Biochemist: What surface does this minibinder cover on the mini-circle protein from Actinomycetes?

The target sequence is: MTRTDTPTEWDERSTIMAMLDYARASARAKCEGLTDEQARTAPVATSPLTNLASLIGHLRWVEFDWIETVFLGIPDQGRTPWDDDPDDVDAEMTLALRTPLATLLSDYEQQCERYNKLIADHDLDERSRNPHPGRQPVTLRWILLHLVEEISRHNGHMDIVREIVDGQTGR

The starting binder, 63 residues long, is: MSEEFSDRSVELGRRMVRRYARRGLLAHQDEHELFFLARHMDRARRDRSPDELFEIMLARFRR

This is the structural model for those sequences.
């Protein structure tokens, strides 16, 4: 299976989306072939939430916050793990630890496909409907580039965890 | 219909960013995400003072 970060067209949007979709697919690929127990293993004792299941859960909810809450301005009350446990700053990760890995991967993939459709009719210069800190709206372009950065950074964490858990490298 | 970041939640987020600037190499939340968390905490805990909310967040991040 070959993943690519190279777009089929060289316009800005196609280039950004190729990189984003590559980062998303890479995160899911790091979890392929693992049992639930392996995915929940945190090999660094001081970082118990640095496990593959928690990281996939984290990415799923990071994208929810940026796309649905910030960019589209859709109300999120009653729709998040923090609504069920507002005292748990890690609610998205602790939910992931009690969710089957196959469900985590399928839900993330389906969400990414849905978000690609939702943003397809929005210009890269369009400003977010819900300002983020600094109280100025950000652009869709910035949000997508930020997601590329964050997902890729967490892919680096996942590479290390996967290698320790079962020896697979994800070049 | 969008829900804005309240002044209280923004200040809580700023406090968290200052407190967590020196977290370890494997920290998962970046600075932007601390503001999302602060908004969730503030919204759920309107009856708590800002100092109480800050201490609740600190206790959860130390786990």
């Amino acid at each position: 299976m070959t993943r690519t970060d190279t777009p089929t067209e060289w316009d800005e949007r196609s280039t950004i989306m190729a990189m984003l979709d590559y980062a998303r697919a890479s995160a899911r690929a790091k979890c392929e072939g693992l049992t639930d127990e392996q995915a929940r293993t945190a090999p660094v004792a001081t970082s118990p939430l640095t496990n593959l299941a928690s990281l996939i859960g984290h990415l799923r909810w990071v994208e929810f916050d940026w796309i649905e809450t910030v960019f589209l301005g859709i109300p999120d009350q009653g729709r998040t793990p923090w609504d069920d446990d507002p005292d748990d700053v890690d609610a998205e990760m602790t939910l992931a630890l009690r969710t089957p890995l196959a469900t985590l991967l399928s839900d993330y993939e389906q969400q990414c496909e849905r978000y690609n459709k939702l943003i397809a009719d929005h210009d890269l210069d369009e400003r977010s409907r819900n300002p983020h800190p600094g109280r100025q709206p950000v652009t869709l372009r910035w949000i997508l580039l930020h997601l590329v950065e964050e997902i890729s950074r967490h892919n680096g964490h996942m590479d290390i965890v996967r290698e320790i858990v079962d020896g697979q490298t994800g070049r | 219909m969008s829900e804005e970041f309240s002044d209280r939640s923004v200040e809580l987020g700023r406090r968290m960013v200052r407190r967590y600037a020196r977290r370890g190499l494997l920290a998962h939340q970046d600075e932007h995400e601390l503001f999302f968390l602060a908004r969730h905490m503030d919204r759920a805990r309107r009856d708590r003072s800002p100092d109480e909310l800050f201490e609740i967040m600190l206790a959860r991040f130390r786990r």

Structural biologist: It covers a patch of helices and the loops around them. The binder's second helix lies across target W66, V70, W82 and V89, with the target's H132 and P133 loop on one side and its acidic D76, D83 and D87 on another. These structures and all the changes in binding are computed predictions, not measurements.

Biochemist: What does the first round's mutation in the binder, F36M, do?

Structural biologist: F36, in the second helix, rests against target D65, W66, V70 and H132. Methionine is predicted to be neutral, so the starting design remains the current lead. It keeps target D65 and trades the other partners for W82, which suggests that a flexible hydrophobic side chain can stand in for the ring.

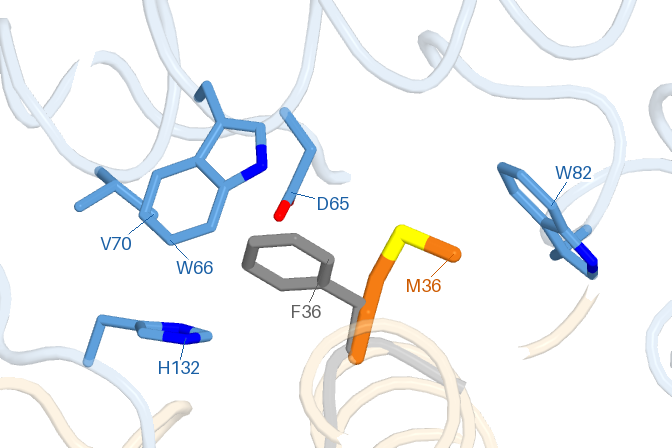
F36M is shown with the old side chain in gray, the new one in orange, and target D65, W66, V70, W82 and H132 in blue. The close-ups each come from a single predicted structure, whose polar contacts are dashed; the text goes by what most predictions agree on, which may be fewer bonds.

Biochemist: How about R45K?

Structural biologist: R45, in the loop after that helix, forms a salt bridge with target D87. Lysine is expected to reduce affinity. The variant can't be placed reliably, so I can only infer that arginine's reach or its broad guanidinium group matters beyond charge.

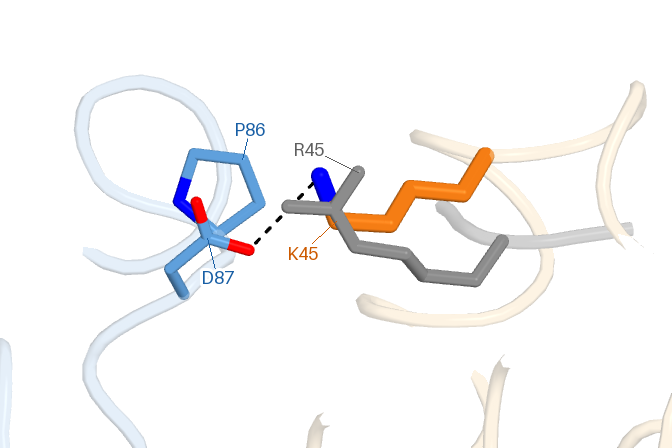
R45K is shown with target P86 and D87.

Biochemist: What happens with E33D?

Structural biologist: E33, in the second helix, hydrogen-bonds to target H58, touches V62 and sits near the like-charged E150. Predicted binding is unchanged. The shorter aspartate loses target H58 and V62 but stays near E150, while binder H32 picks up target H146. That hydrogen bond seems dispensable.

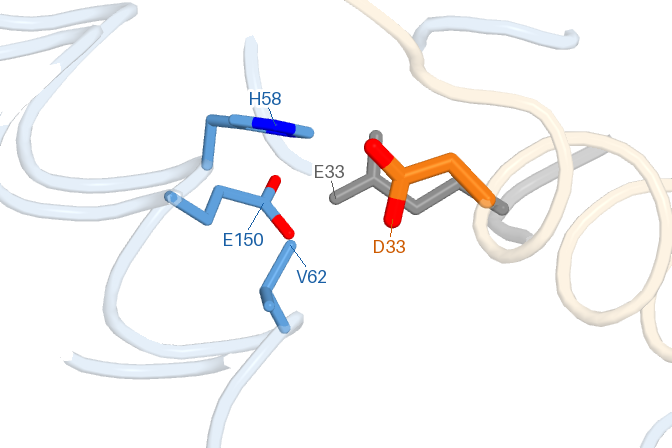
E33D appears with target H58, V62 and E150.

Biochemist: And L26H?

Structural biologist: L26, in the loop before the second helix, leans on target V44. This mutation is computed to be neutral. Histidine only grazes target T46 and S47. Elsewhere, binder F5 gains target T69 and binder Q29 loses its hydrogen bond to target D90, so small changes may cancel.

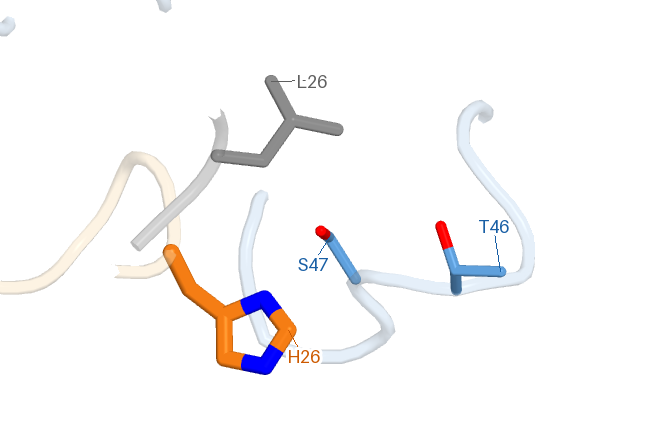
L26H is shown near target T46 and S47, with the old binder laid onto the new pose.

Biochemist: Back at position 33, what does E33Y do?

Structural biologist: It replaces the glutamate that contacts target H58 and V62, and the variant is predicted to bind worse. No trustworthy pose emerges. Since aspartate is tolerated, the ring may be too bulky, or the site may prefer an acid.

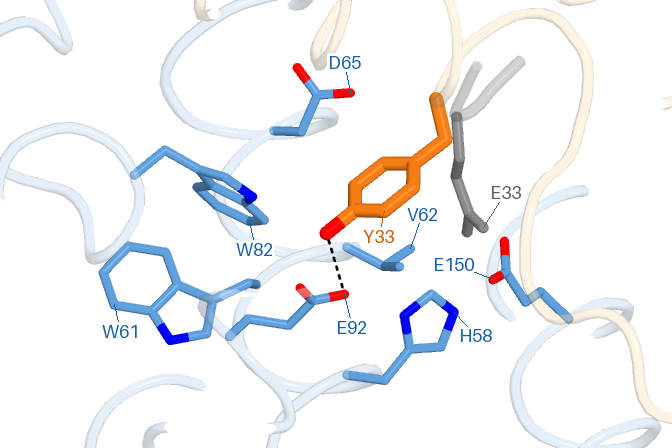
E33Y is drawn among target residues including H58, W61, V62 and E150.

Biochemist: What about R45T?

Structural biologist: This again swaps out the arginine paired with target D87. It is predicted to be strongly deleterious, though the new contacts are uncertain. Threonine lacks both length and positive charge, which could explain a larger penalty than lysine's.

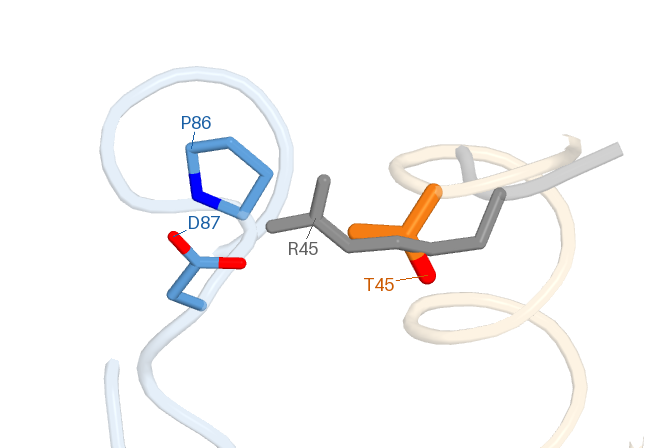
R45T appears beside target P86 and D87.

Biochemist: How does L26S fare?

Structural biologist: The leucine against target V44 becomes serine, and predicted binding is reduced. There is no dependable pose to inspect. Given that histidine is tolerated, the loop may need some bulk here.

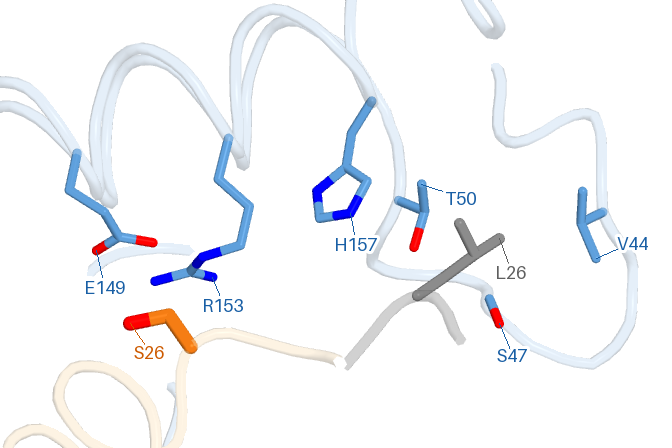
L26S is laid onto the earlier design's pose, near target residues including V44, S47 and T50.

Biochemist: And adding a hydroxyl with F35Y?

Structural biologist: F35, in the second helix, lies against target H132 and P133. Tyrosine is computed to be unfavorable. Its placement is unresolved, but a hydroxyl could be costly if it is buried against that loop without a partner.

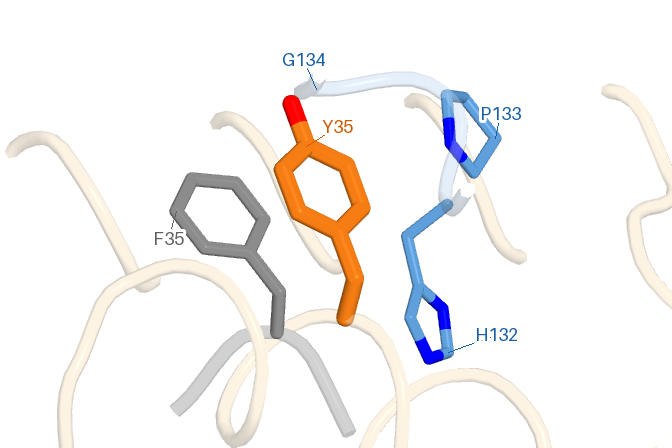
F35Y is shown with target H132, P133 and G134.

Biochemist: What does F5V do?

Structural biologist: F5, in the binder's N-terminal loop, also meets target H132 and P133. Valine is expected to reduce affinity. The pose is uncertain, though a short, branched side chain would plausibly cover less of that surface.

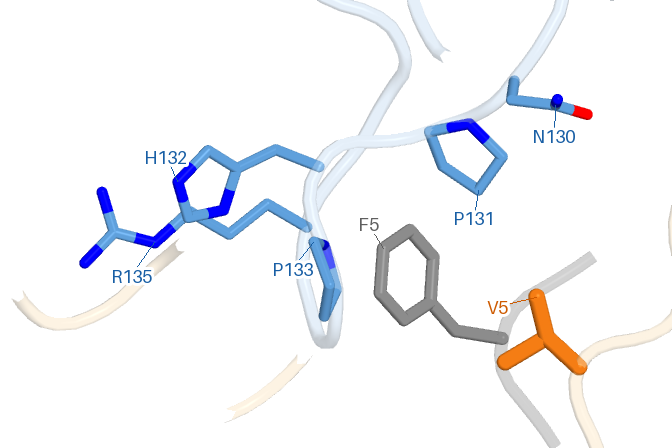
F5V appears with target N130, P131, H132, P133 and R135.

Biochemist: What about its neighbor, with E4F?

Structural biologist: E4 only brushes target N130. Phenylalanine is expected to enhance affinity, and this variant becomes the current lead. The ring settles against target T69, V70, N130 and P131, probably burying surface that glutamate leaves open. Binder M41 also gains target V89, while binder H28 loses its hydrogen bonds to target T50 and H58.

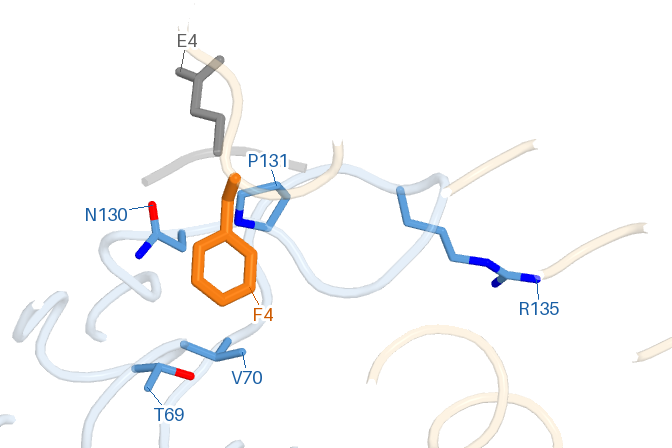
E4F is shown with target T69, V70, N130, P131 and R135.

Biochemist: On that background, how does R39Y do?

Structural biologist: R39, in the second helix, makes a salt bridge with target D76. Tyrosine is predicted to be deleterious. It scarcely reaches target T69 and D76, and the binder shifts, with its F4 leaving target V70 and its F5 leaving target P131 and H132. The charge pair may help hold the binder in register.

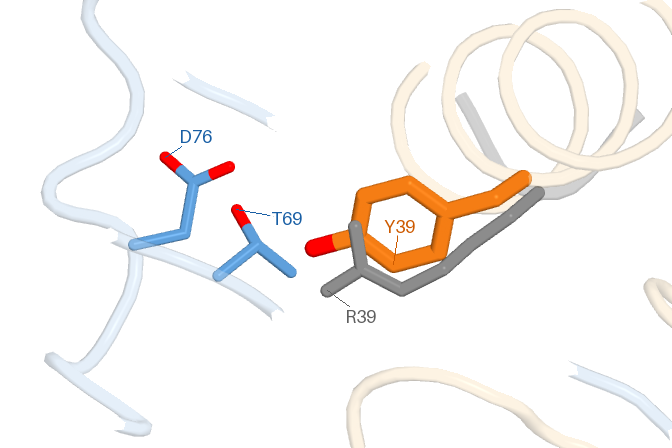
R39Y is drawn with target T69 and D76.

Biochemist: And M41V, in the same helix?

Structural biologist: M41 touches target V89 in the current lead. The valine variant is predicted to bind worse. It still meets target V89, but binder M57 no longer does. Valine's shorter reach and poorer fit to helices may loosen this hydrophobic cluster.

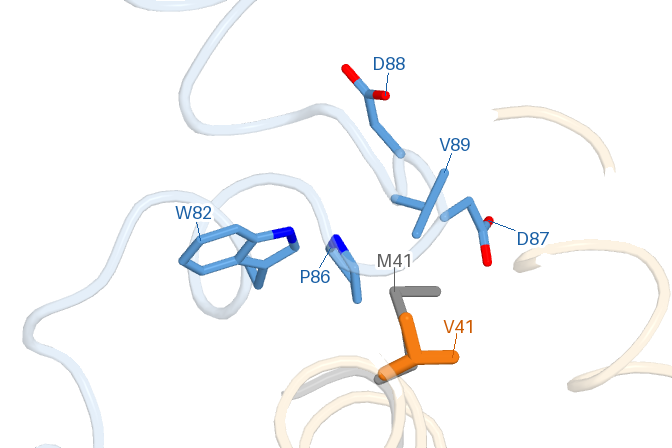
M41V appears among target residues including W82, P86 and V89.

Biochemist: What happens with F4L?

Structural biologist: F4 spans target T69, V70, N130 and P131. With leucine, predicted binding is unchanged, so phenylalanine stays. Leucine keeps all of those but P131, and binder V10 and H32 gain contacts with target P133 and H132, respectively. Hydrophobic bulk seems to matter more than aromaticity here.

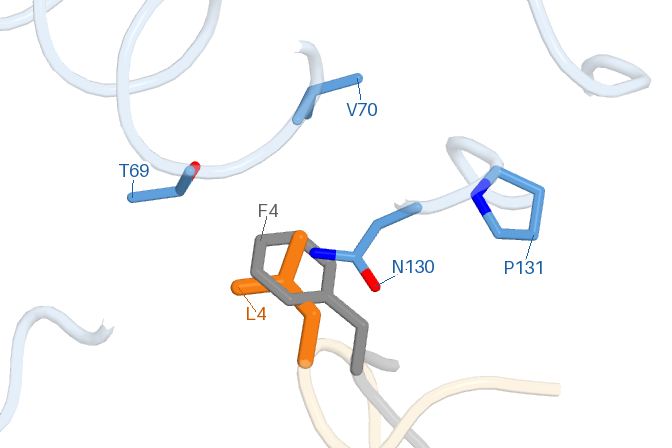
F4L is shown with target T69, V70, N130 and P131.

Biochemist: How about H28G?

Structural biologist: H28, in the loop before the second helix, now rests only on target H154. Glycine is predicted to be neutral and isn't kept. It just skims target R153, which suggests the histidine's remaining contact contributes little.

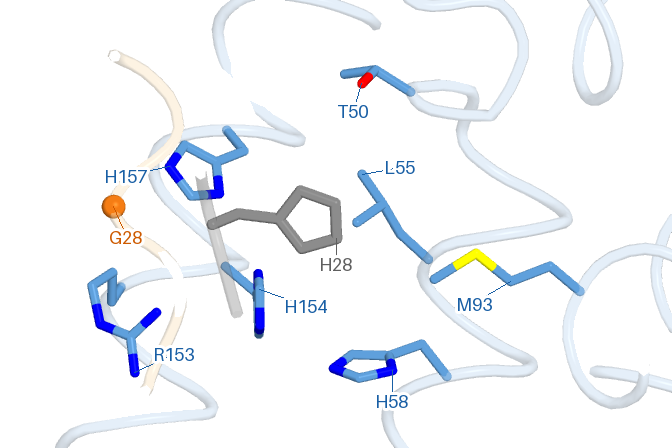
H28G is drawn with target residues including T50, H58, R153 and H154.

Biochemist: What does the charge reversal R19E do?

Structural biologist: R19, in the first helix, has no lasting contact with the target. The mutation is computed to be favorable and joins E4F in the current lead. Glutamate has no stable partner on the target either. Binder D30 loses both a repulsion from target E149 and a salt bridge with target R153, and binder R60 stops packing against target D90. These contacts don't clearly explain the gain.

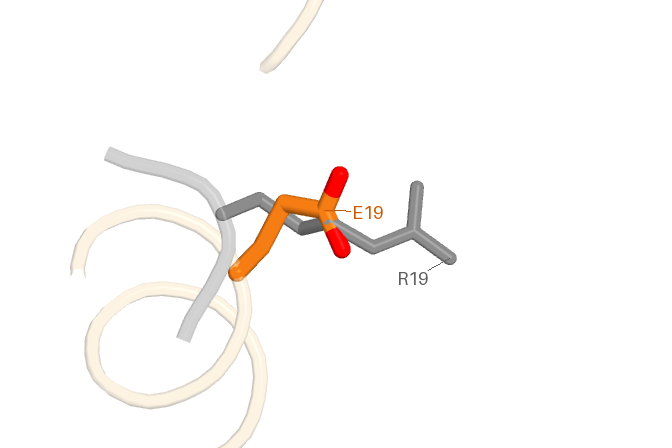
R19E is shown with no target residue close enough to draw.

Biochemist: And H28G with R19E in place?

Structural biologist: In this lead, H28 makes no consistent contact with the target. Predicted binding is improved, so H28G is carried forward. Glycine makes none either, while binder M41 exchanges target D87 for W82. Perhaps a more flexible loop lets the helix settle, but the earlier neutral result indicates that any benefit depends on the background.

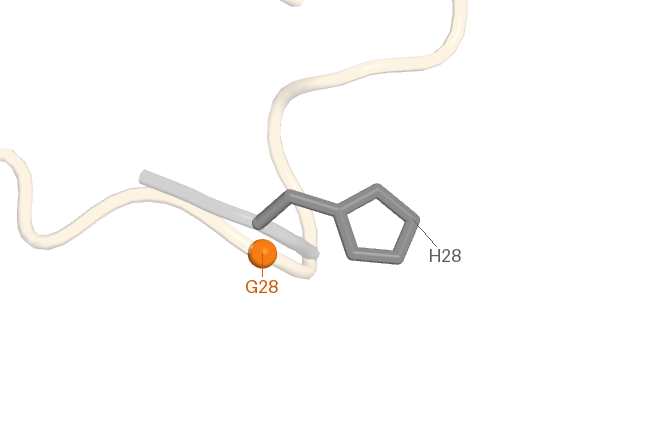
H28G appears with no target residue near enough to draw.

Biochemist: What about P50V?

Structural biologist: P50, early in the third helix, doesn't steadily engage the target. Valine is computed to be unfavorable. It also stays off the target, but binder M41 loses target W82. The effect is probably indirect, since proline often suits the start of a helix.

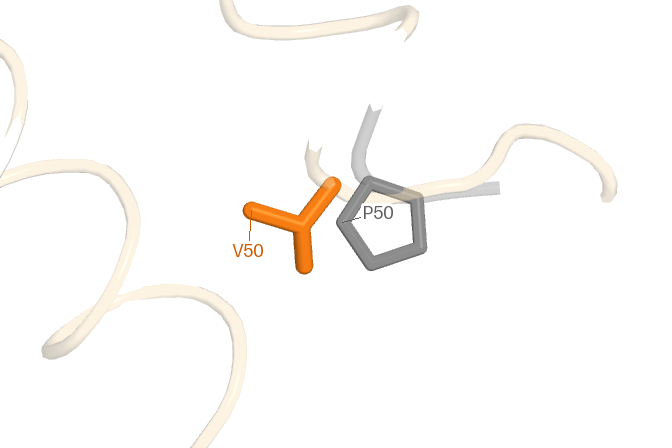
P50V is shown with no target residue within drawing range.

Biochemist: How does F36D fare?

Structural biologist: F36 now lies against target D65, W66, V70 and P133. Aspartate is expected to reduce affinity sharply. It hydrogen-bonds to target H132, but gives up the packing and puts a negative charge beside target D65. With methionine tolerated earlier, lost hydrophobic burial and repulsion are the likely causes.

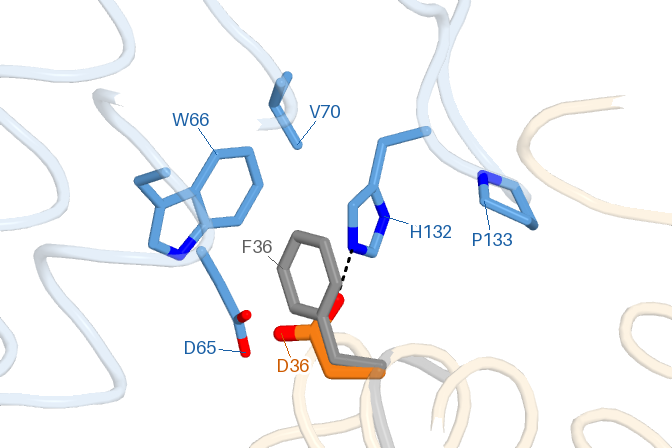
F36D is drawn with target D65, W66, V70, H132 and P133.

Biochemist: Which design comes out best overall?

Structural biologist: The one carrying E4F, R19E and H28G. It is predicted to bind far better than the start, with a confidently modelled interface.

Its sequence is: MSEFFSDRSVELGRRMVREYARRGLLAGQDEHELFFLARHMDRARRDRSPDELFEIMLARFRR

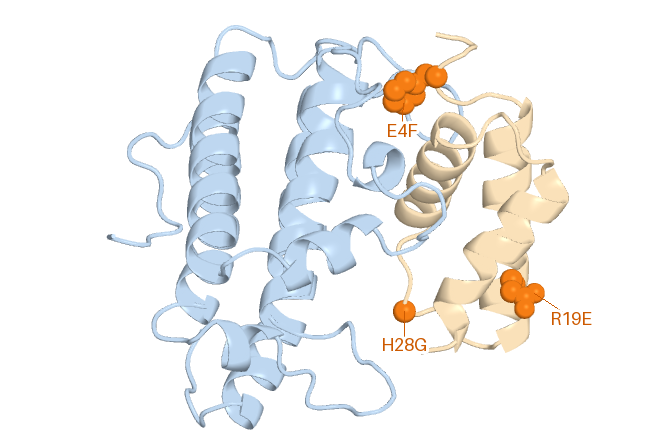
The whole final complex shows the target in pale blue and the binder in pale orange, with side chains that differ from the start as orange spheres.

Biochemist: So what does this target want from a binder?

Structural biologist: The predictions favor a hydrophobic face bordered by arginines. Binder position 36 suits phenylalanine or methionine, and position 4 suits phenylalanine or leucine against target T69 and V70. Binder F5 and F35 cover the target loop around P133, while binder M41 reaches target W82 and V89. At the acidic edge, binder R39 and R45 pair with target D76 and D87.

Away from direct contact, the predictions favor binder E19, P50 and, alongside E19, G28. They disfavor aspartate at 36, tyrosine at 33 or 35, valine at 5 or 41, serine at 26, and replacing either of those arginines, even with lysine at 45.